# Nanobody design against a Luteibacter DUF4279 domain-containing protein

Target sequence: MTISVSLRIFSQDLTAADIVASLNLTPTRQWTKGEIRTAPSGRVLDGVWENTYVTFRLMDGQRIGLADALSSCVRQLDHLASVLDKLRQRGAKTELFVGWFLDKDGGDALPSDLLVALSNLGLDLSLDVYTADTHSKAHP

Starting nanobody, numbered sequentially along the chain: QVQLQESGGGLVQAGGSLRLSCAASGSDDEDDAIGWYRQAPGKQREFVAISFAGITFEAGSVKGRFTISRDNAKNTVYLQMNSLEPEDTAVYYCNVKVWPGQYWGQGTQVTVSA

All structures and binding outcomes here are predictions from modelled interfaces, not measurements.

## S27D/G54T

Consider S27D/G54T, which is predicted to improve binding over the starting design. The start has no reliable docked arrangement, whereas this variant does. In CDR2, Thr54 packs against and hydrogen-bonds to target Asp60, which a glycine side chain cannot do. In CDR1, Asp27 only grazes target Arg37. Threonine looks the likelier contributor, though the swaps arrive together. The variant becomes the incumbent.

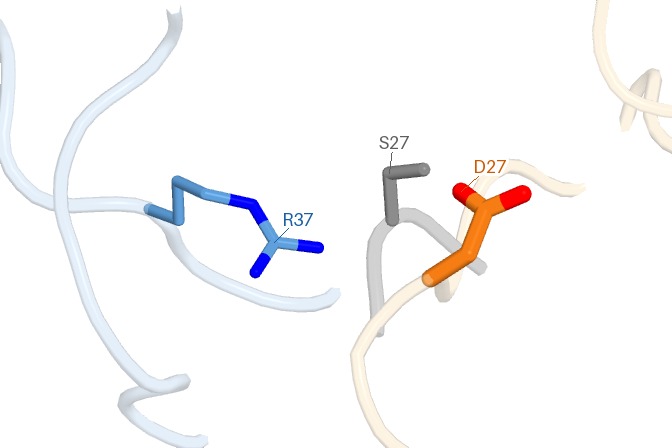
S27D near target Arg37, with the earlier binder laid onto the new pose (old side chain gray, new orange, target residues blue). These views use one predicted model apiece and draw its polar contacts as dashes; the text goes by what most predictions agree on, which may be fewer bonds.

## D28I/W99L

Model output for D28I/W99L: essentially unaltered binding. Binder position 28 brushes target Pro40 with either side chain. In CDR3, Trp99 rests on target Arg8 and Phe10, while Leu99 rests on Arg8 and Tyr53, apparently trading one aromatic neighbour for another. The incumbent stays.

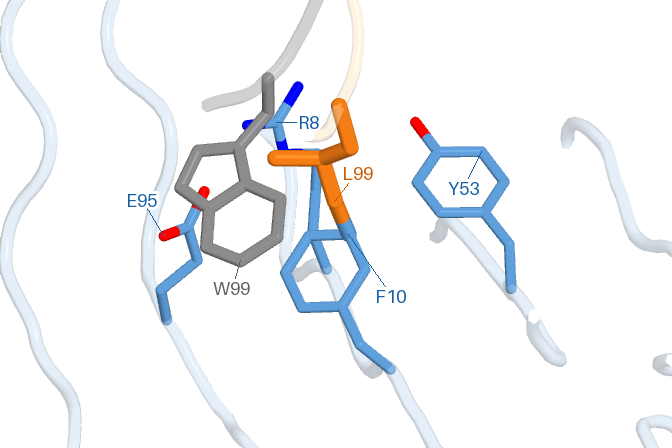
W99L with target Arg8, Phe10, Tyr53 and Glu95.

## D31E/I55L

With D31E/I55L in place, the binder plausibly binds worse, according to the model. Binder Asp31 hydrogen-bonds to target Thr55 and forms a salt bridge with Arg57, but the longer Glu31 holds no lasting contact. Leu55 keeps isoleucine's packing on target Thr2 and Phe101 and loses Gly61. Either loss could matter, and neither swap is kept.

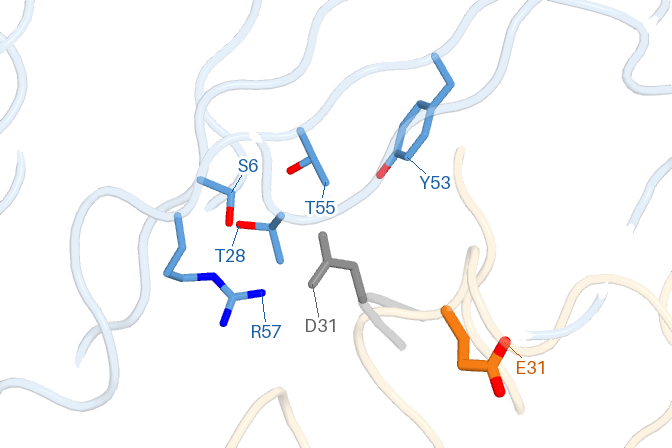
D31E with target Ser6, Thr28, Thr55 and Arg57.

## D31N/F57L

One would expect D31N/F57L to bind far more weakly than the incumbent, and the model no longer places the binder reliably. Asparagine lacks the charge that pairs binder Asp31 with target Arg57. Leucine replaces the broad ring that binder Phe57 lays against target Phe101, Leu102, Tyr130, Thr131 and Ala132. Both changes may remove an anchor, and both are dropped.

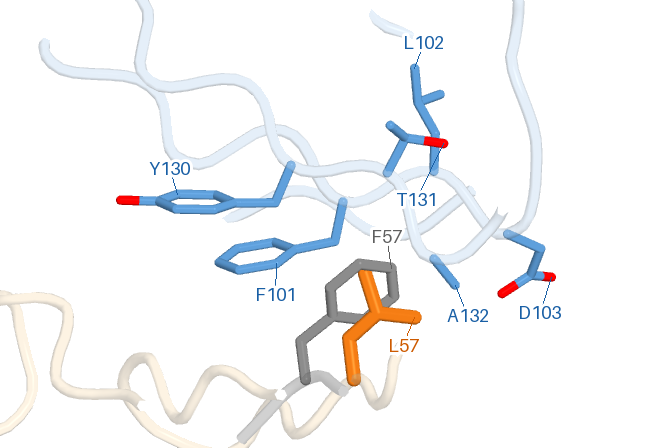
F57L with target Phe101, Leu102, Tyr130 and Ala132.

## D28P/I50Y

Consider D28P/I50Y, which is predicted to worsen binding greatly. No dependable pose remains. Binder Ile50 packs on target Tyr130, where a tyrosine may be too bulky. Binder Asp28 hardly contacts the target, but proline could distort CDR1. The incumbent stays.

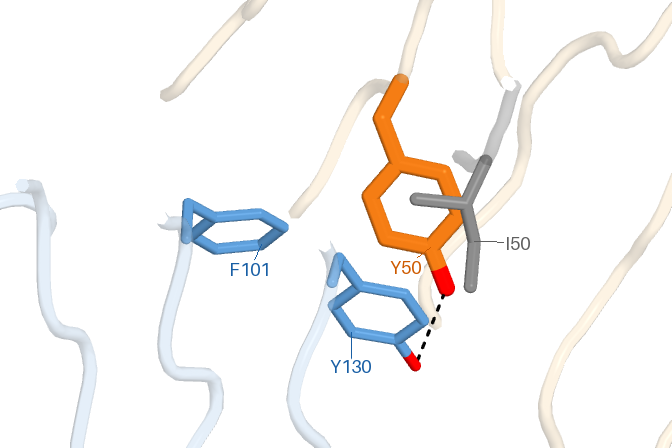
I50Y with target Phe101 and Tyr130.

## D29V/T54Y

Model output for D29V/T54Y: impaired binding, with no convincing pose. Valine removes the charge from binder Asp29, which lies loosely beside target Arg29, Trp31 and Tyr53. Tyrosine probably cannot put its hydroxyl where the compact Thr54 meets target Asp60. Both swaps are discarded.

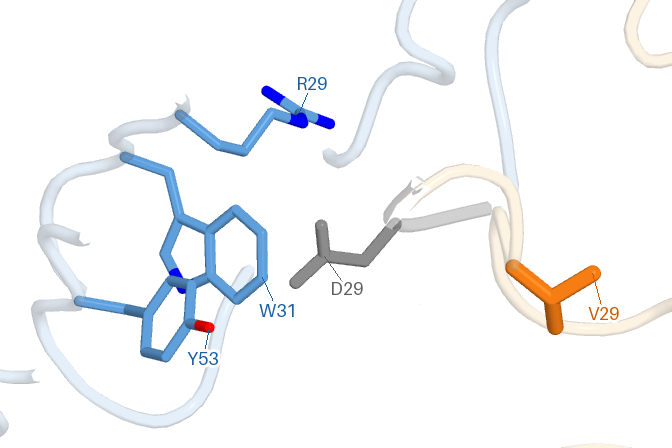
D29V, laid onto the earlier design's pose, with target Arg29, Trp31 and Tyr53.

## D27Y/A53M

With D27Y/A53M in place, the binder is predicted to bind better. Ala53 scarcely reaches target Arg57 and Asp60, while the long, flexible Met53 packs on both and on Ser6. Binder Thr54 adds a backbone hydrogen bond to Asp60, and binder Asp31 bonds to target Thr28. Tyr27 finds no steady partner, so the gain more likely comes from methionine filling space. Both swaps carry forward.

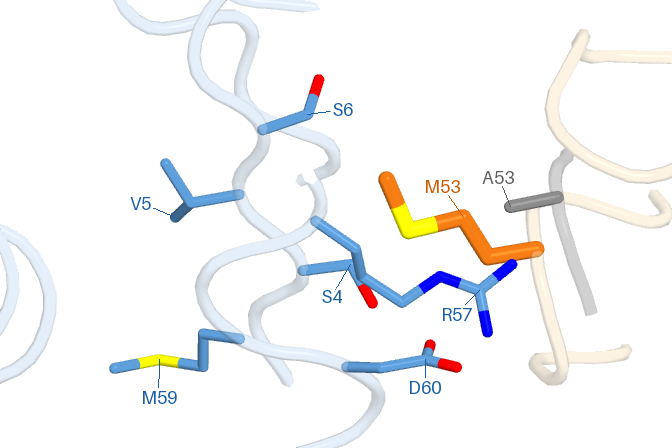
A53M with target Ser4, Ser6, Arg57 and Asp60.

## D28Y/F52A/T54G/W99L

One would expect D28Y/F52A/T54G/W99L to bind about as tightly as the incumbent. Ala52 gives up phenylalanine's packing on target Ser4, Phe97 and Gly99 and only skims Phe101. Gly54 loses the hydrogen bonds to target Asp60, Tyr28 loosens contact with Pro40, and Leu99 keeps Phe10 but leaves Asn51.

New hydrogen bonds, from binder Asp31 to target Ser6 and from the Met53 backbone to target Ser4, may compensate, but the contacts do not fully explain the tie. The incumbent stays.

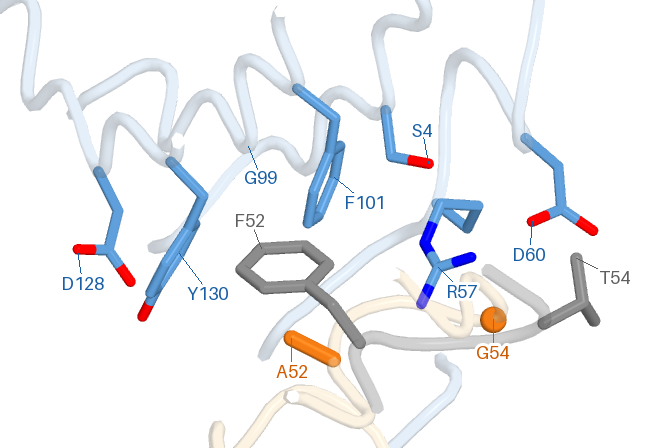
F52A/T54G with target Ser4, Arg57, Asp60 and Phe101.

## I50V/I55V

Consider I50V/I55V, which tends to improve binding in the model. Each swap trims a carbon while keeping the branched shape. Val50 still packs on target Phe101 and Tyr130, and Val55 keeps Phe101 but leaves Gly61.

The gains appear elsewhere: the binder's Gln1 backbone bonds to target Arg37, Asp28 packs on target Arg29, and Glu30 pairs with target Arg57. Smaller side chains may let the whole binder settle better. This variant becomes the incumbent.

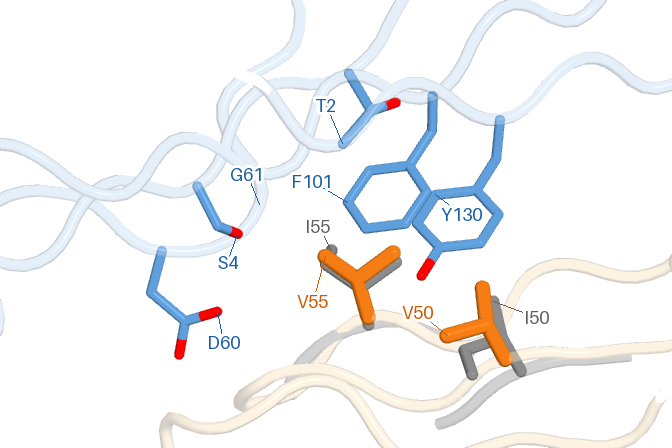
I50V/I55V with target Thr2, Gly61, Phe101 and Tyr130.

## W99Q/P100H

Model output for W99Q/P100H: little change in binding. Gln99 packs on target Phe10 as tryptophan does, suggesting that the large ring is dispensable. Neither proline nor histidine at binder position 100 engages the target steadily here. The incumbent is retained.

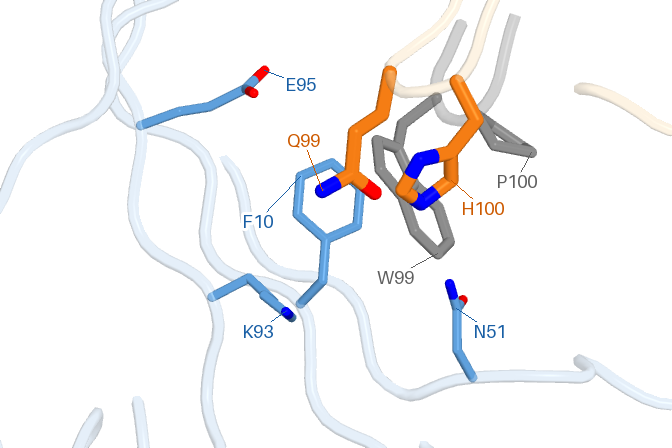
W99Q/P100H with target Phe10, Asn51 and Glu95.

## Y27D/F52L/W99Q

With Y27D/F52L/W99Q in place, the model suggests better binding. Tyr27 merely brushes target Pro40. Asp27 instead forms a salt bridge with target Arg37, packs on Trp31 and Trp49, and bonds through its backbone to Arg29, while binder Asp28 lets go of that arginine. Leu52 keeps target Phe97 and Phe101 but loses Ser4 and Gly99, and Gln99 stays on Phe10.

Aspartate does far more here than it did earlier, so its value probably depends on how the surrounding loops sit. All three swaps carry forward.

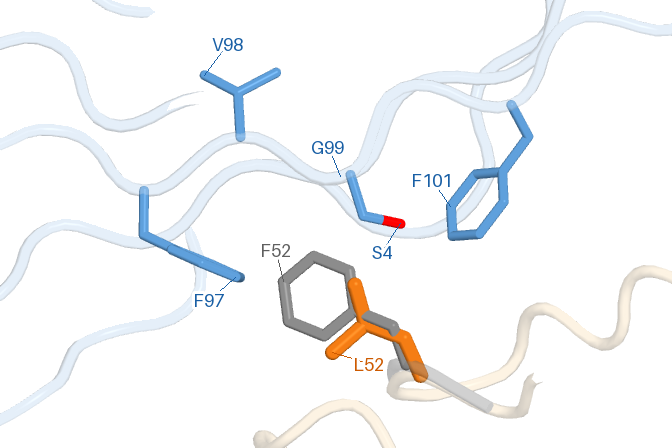
F52L with target Ser4, Phe97, Gly99 and Phe101.

## D29F/E58I

One would expect D29F/E58I to bind more weakly than the incumbent. Binder Asp29 now forms a salt bridge with target Arg29 and packs on Pro40, whereas Phe29 only grazes the arginine. Binder Asp27 takes over that salt bridge, abandoning target Arg37 and Trp49. Position 58 touches target Ala132 lightly either way, which points to the disturbed CDR1 as the cause. The incumbent stays.

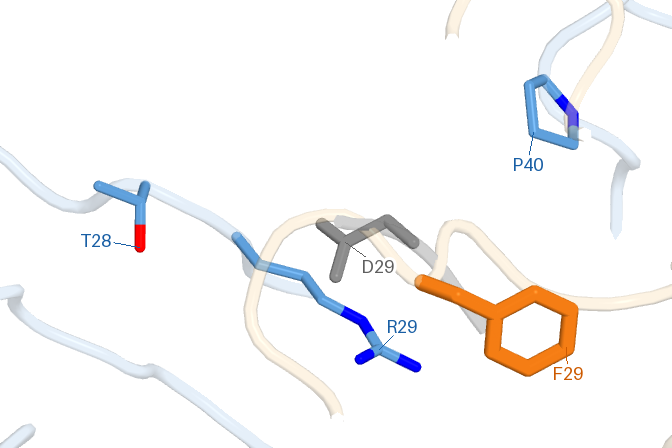
D29F with target Thr28, Arg29 and Pro40.

## D31E/I34M/P100H/G101D

Consider D31E/I34M/P100H/G101D, which is predicted to improve binding. Unlike proline, His100 packs on target Phe10 and hydrogen-bonds to Glu95, and neighbouring Gln99 gains bonds to target Arg8 and Asn51. Glu31 keeps the salt bridge with target Arg57, though it loses aspartate's hydrogen bonds to Arg8 and Thr28. Met34 and Asp101 make no steady target contact, and binder Lys97 loses its salt bridge with target Asp128.

D31E and P100H each appeared earlier in variants that brought no gain, so context evidently matters. Better seating of CDR3 is a plausible explanation, but no swap is isolated. This variant becomes the incumbent.

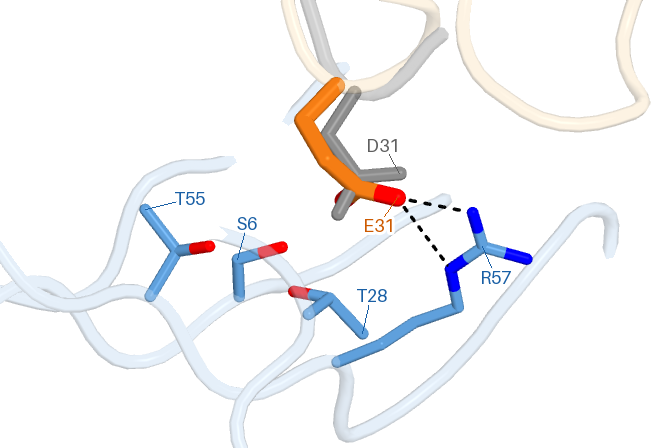
D31E with target Ser6, Thr28, Thr55 and Arg57.

## D28A/Q99I

Model output for D28A/Q99I: roughly unchanged binding. Binder position 28 still only skims target Pro40. Ile99 loses glutamine's hydrogen bonds to target Arg8 and Asn51, but keeps Phe10 and Tyr53 and adds Trp31. Hydrophobic packing seems to offset the lost polar contacts. The incumbent stays.

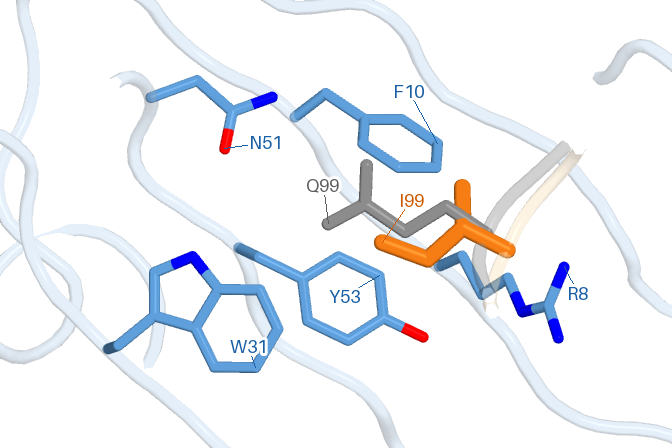
Q99I with target Arg8, Phe10, Trp31, Asn51 and Tyr53.

## D29E/D32E/A33L/M53N

With D29E/D32E/A33L/M53N in place, the binder is predicted to bind worse. Asn53 hydrogen-bonds to target Asp60 but gives up methionine's packing on Ser4 and Arg57. Glu29 keeps the salt bridge with target Arg29 but leaves Pro40, and Glu32, like aspartate, has no steady partner.

Leu33 packs on target Phe97, Asp128 and Tyr130, which alanine barely reaches at best. However, binder Leu52 loses Phe97, and Asp27 and Thr54 lose backbone bonds to the target. The new contacts apparently fail to repay these losses, and the variant is set aside.

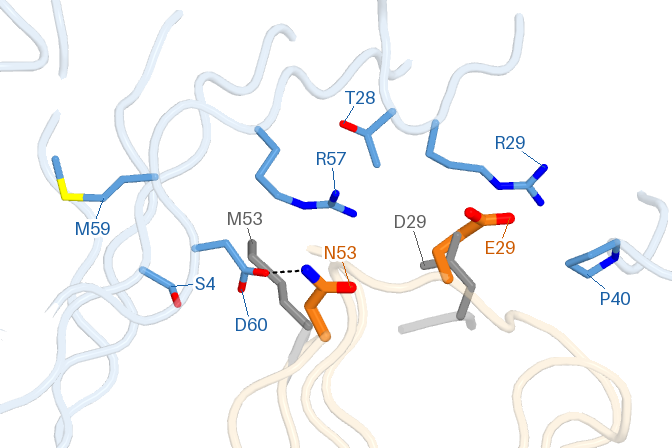
D29E/M53N with target Ser4, Arg29, Pro40, Arg57 and Asp60.

## D27S/L52A/Q99L

One would expect D27S/L52A/Q99L to bind far more weakly than the incumbent. The pose shifts. Ser27 holds none of aspartate's contacts, and binder Asp28 moves in to meet target Arg29, Arg37 and Trp49, while binder Asp29 loses Arg29 and Pro40. Ala52 loses target Phe97, and Leu99 retains only Phe10.

Ala52 and Leu99 were tolerated together in an earlier design, which casts suspicion on D27S, although weakening three sites at once may be what matters. The incumbent stays.

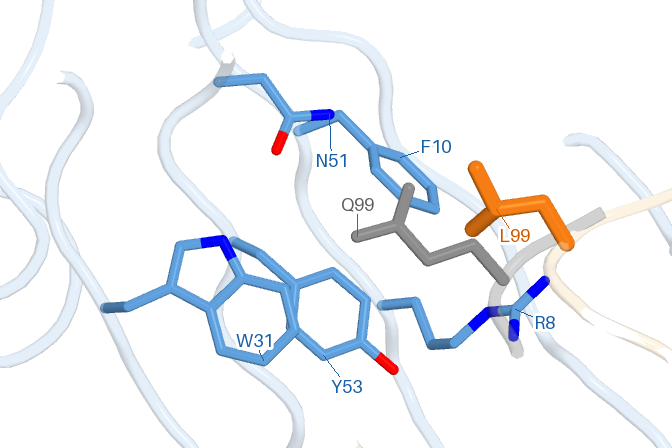
Q99L with target Arg8, Phe10, Asn51 and Tyr53.

## Best design

The best design is the D31E/I34M/P100H/G101D variant. It has a confidently modelled interface and is predicted to bind far better than the start, from which it differs by S27D/D31E/I34M/I50V/F52L/A53M/G54T/I55V/W99Q/P100H/G101D.

Final sequence: QVQLQESGGGLVQAGGSLRLSCAASGDDDEEDAMGWYRQAPGKQREFVAVSLMTVTFEAGSVKGRFTISRDNAKNTVYLQMNSLEPEDTAVYYCNVKVQHDQYWGQGTQVTVSA

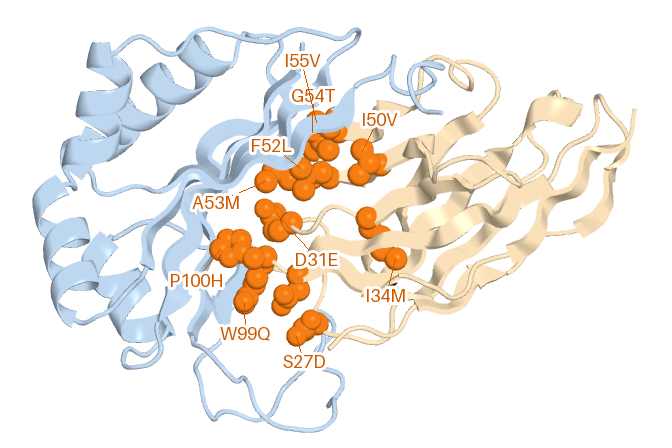
The whole final complex, with the target pale blue, the binder pale orange and side chains that differ from the start as orange spheres.

## What this target wants from a binder

The predictions favor an acidic CDR1 facing the target's arginines: binder Asp27 at Arg37, Asp29 at Arg29, and Glu30 and an acid at position 31 at Arg57.

They also favor a largely hydrophobic CDR2 over target Phe97, Phe101 and Tyr130, with compact valines at binder positions 50 and 55, leucine at 52 and a ring at 57, supported by framework Phe47. At the edge of this patch, binder Met53 supplies reach and Thr54 hydrogen-bonds to target Asp60.

In CDR3, Lys97 bonds to target Tyr130, and His100 meets target Phe10 and Glu95. Binder position 99 accepts polar or hydrophobic side chains that can pack nearby, and position 28 tolerates several replacements.

The predictions argue against tyrosine at binder positions 50 or 54, proline at 28, leucine at 57, asparagine at 31 or 53, replacing Asp29, and removing Asp27 once it is engaged. Each of these warnings comes from combined swaps, so the blame on any single one remains an inference.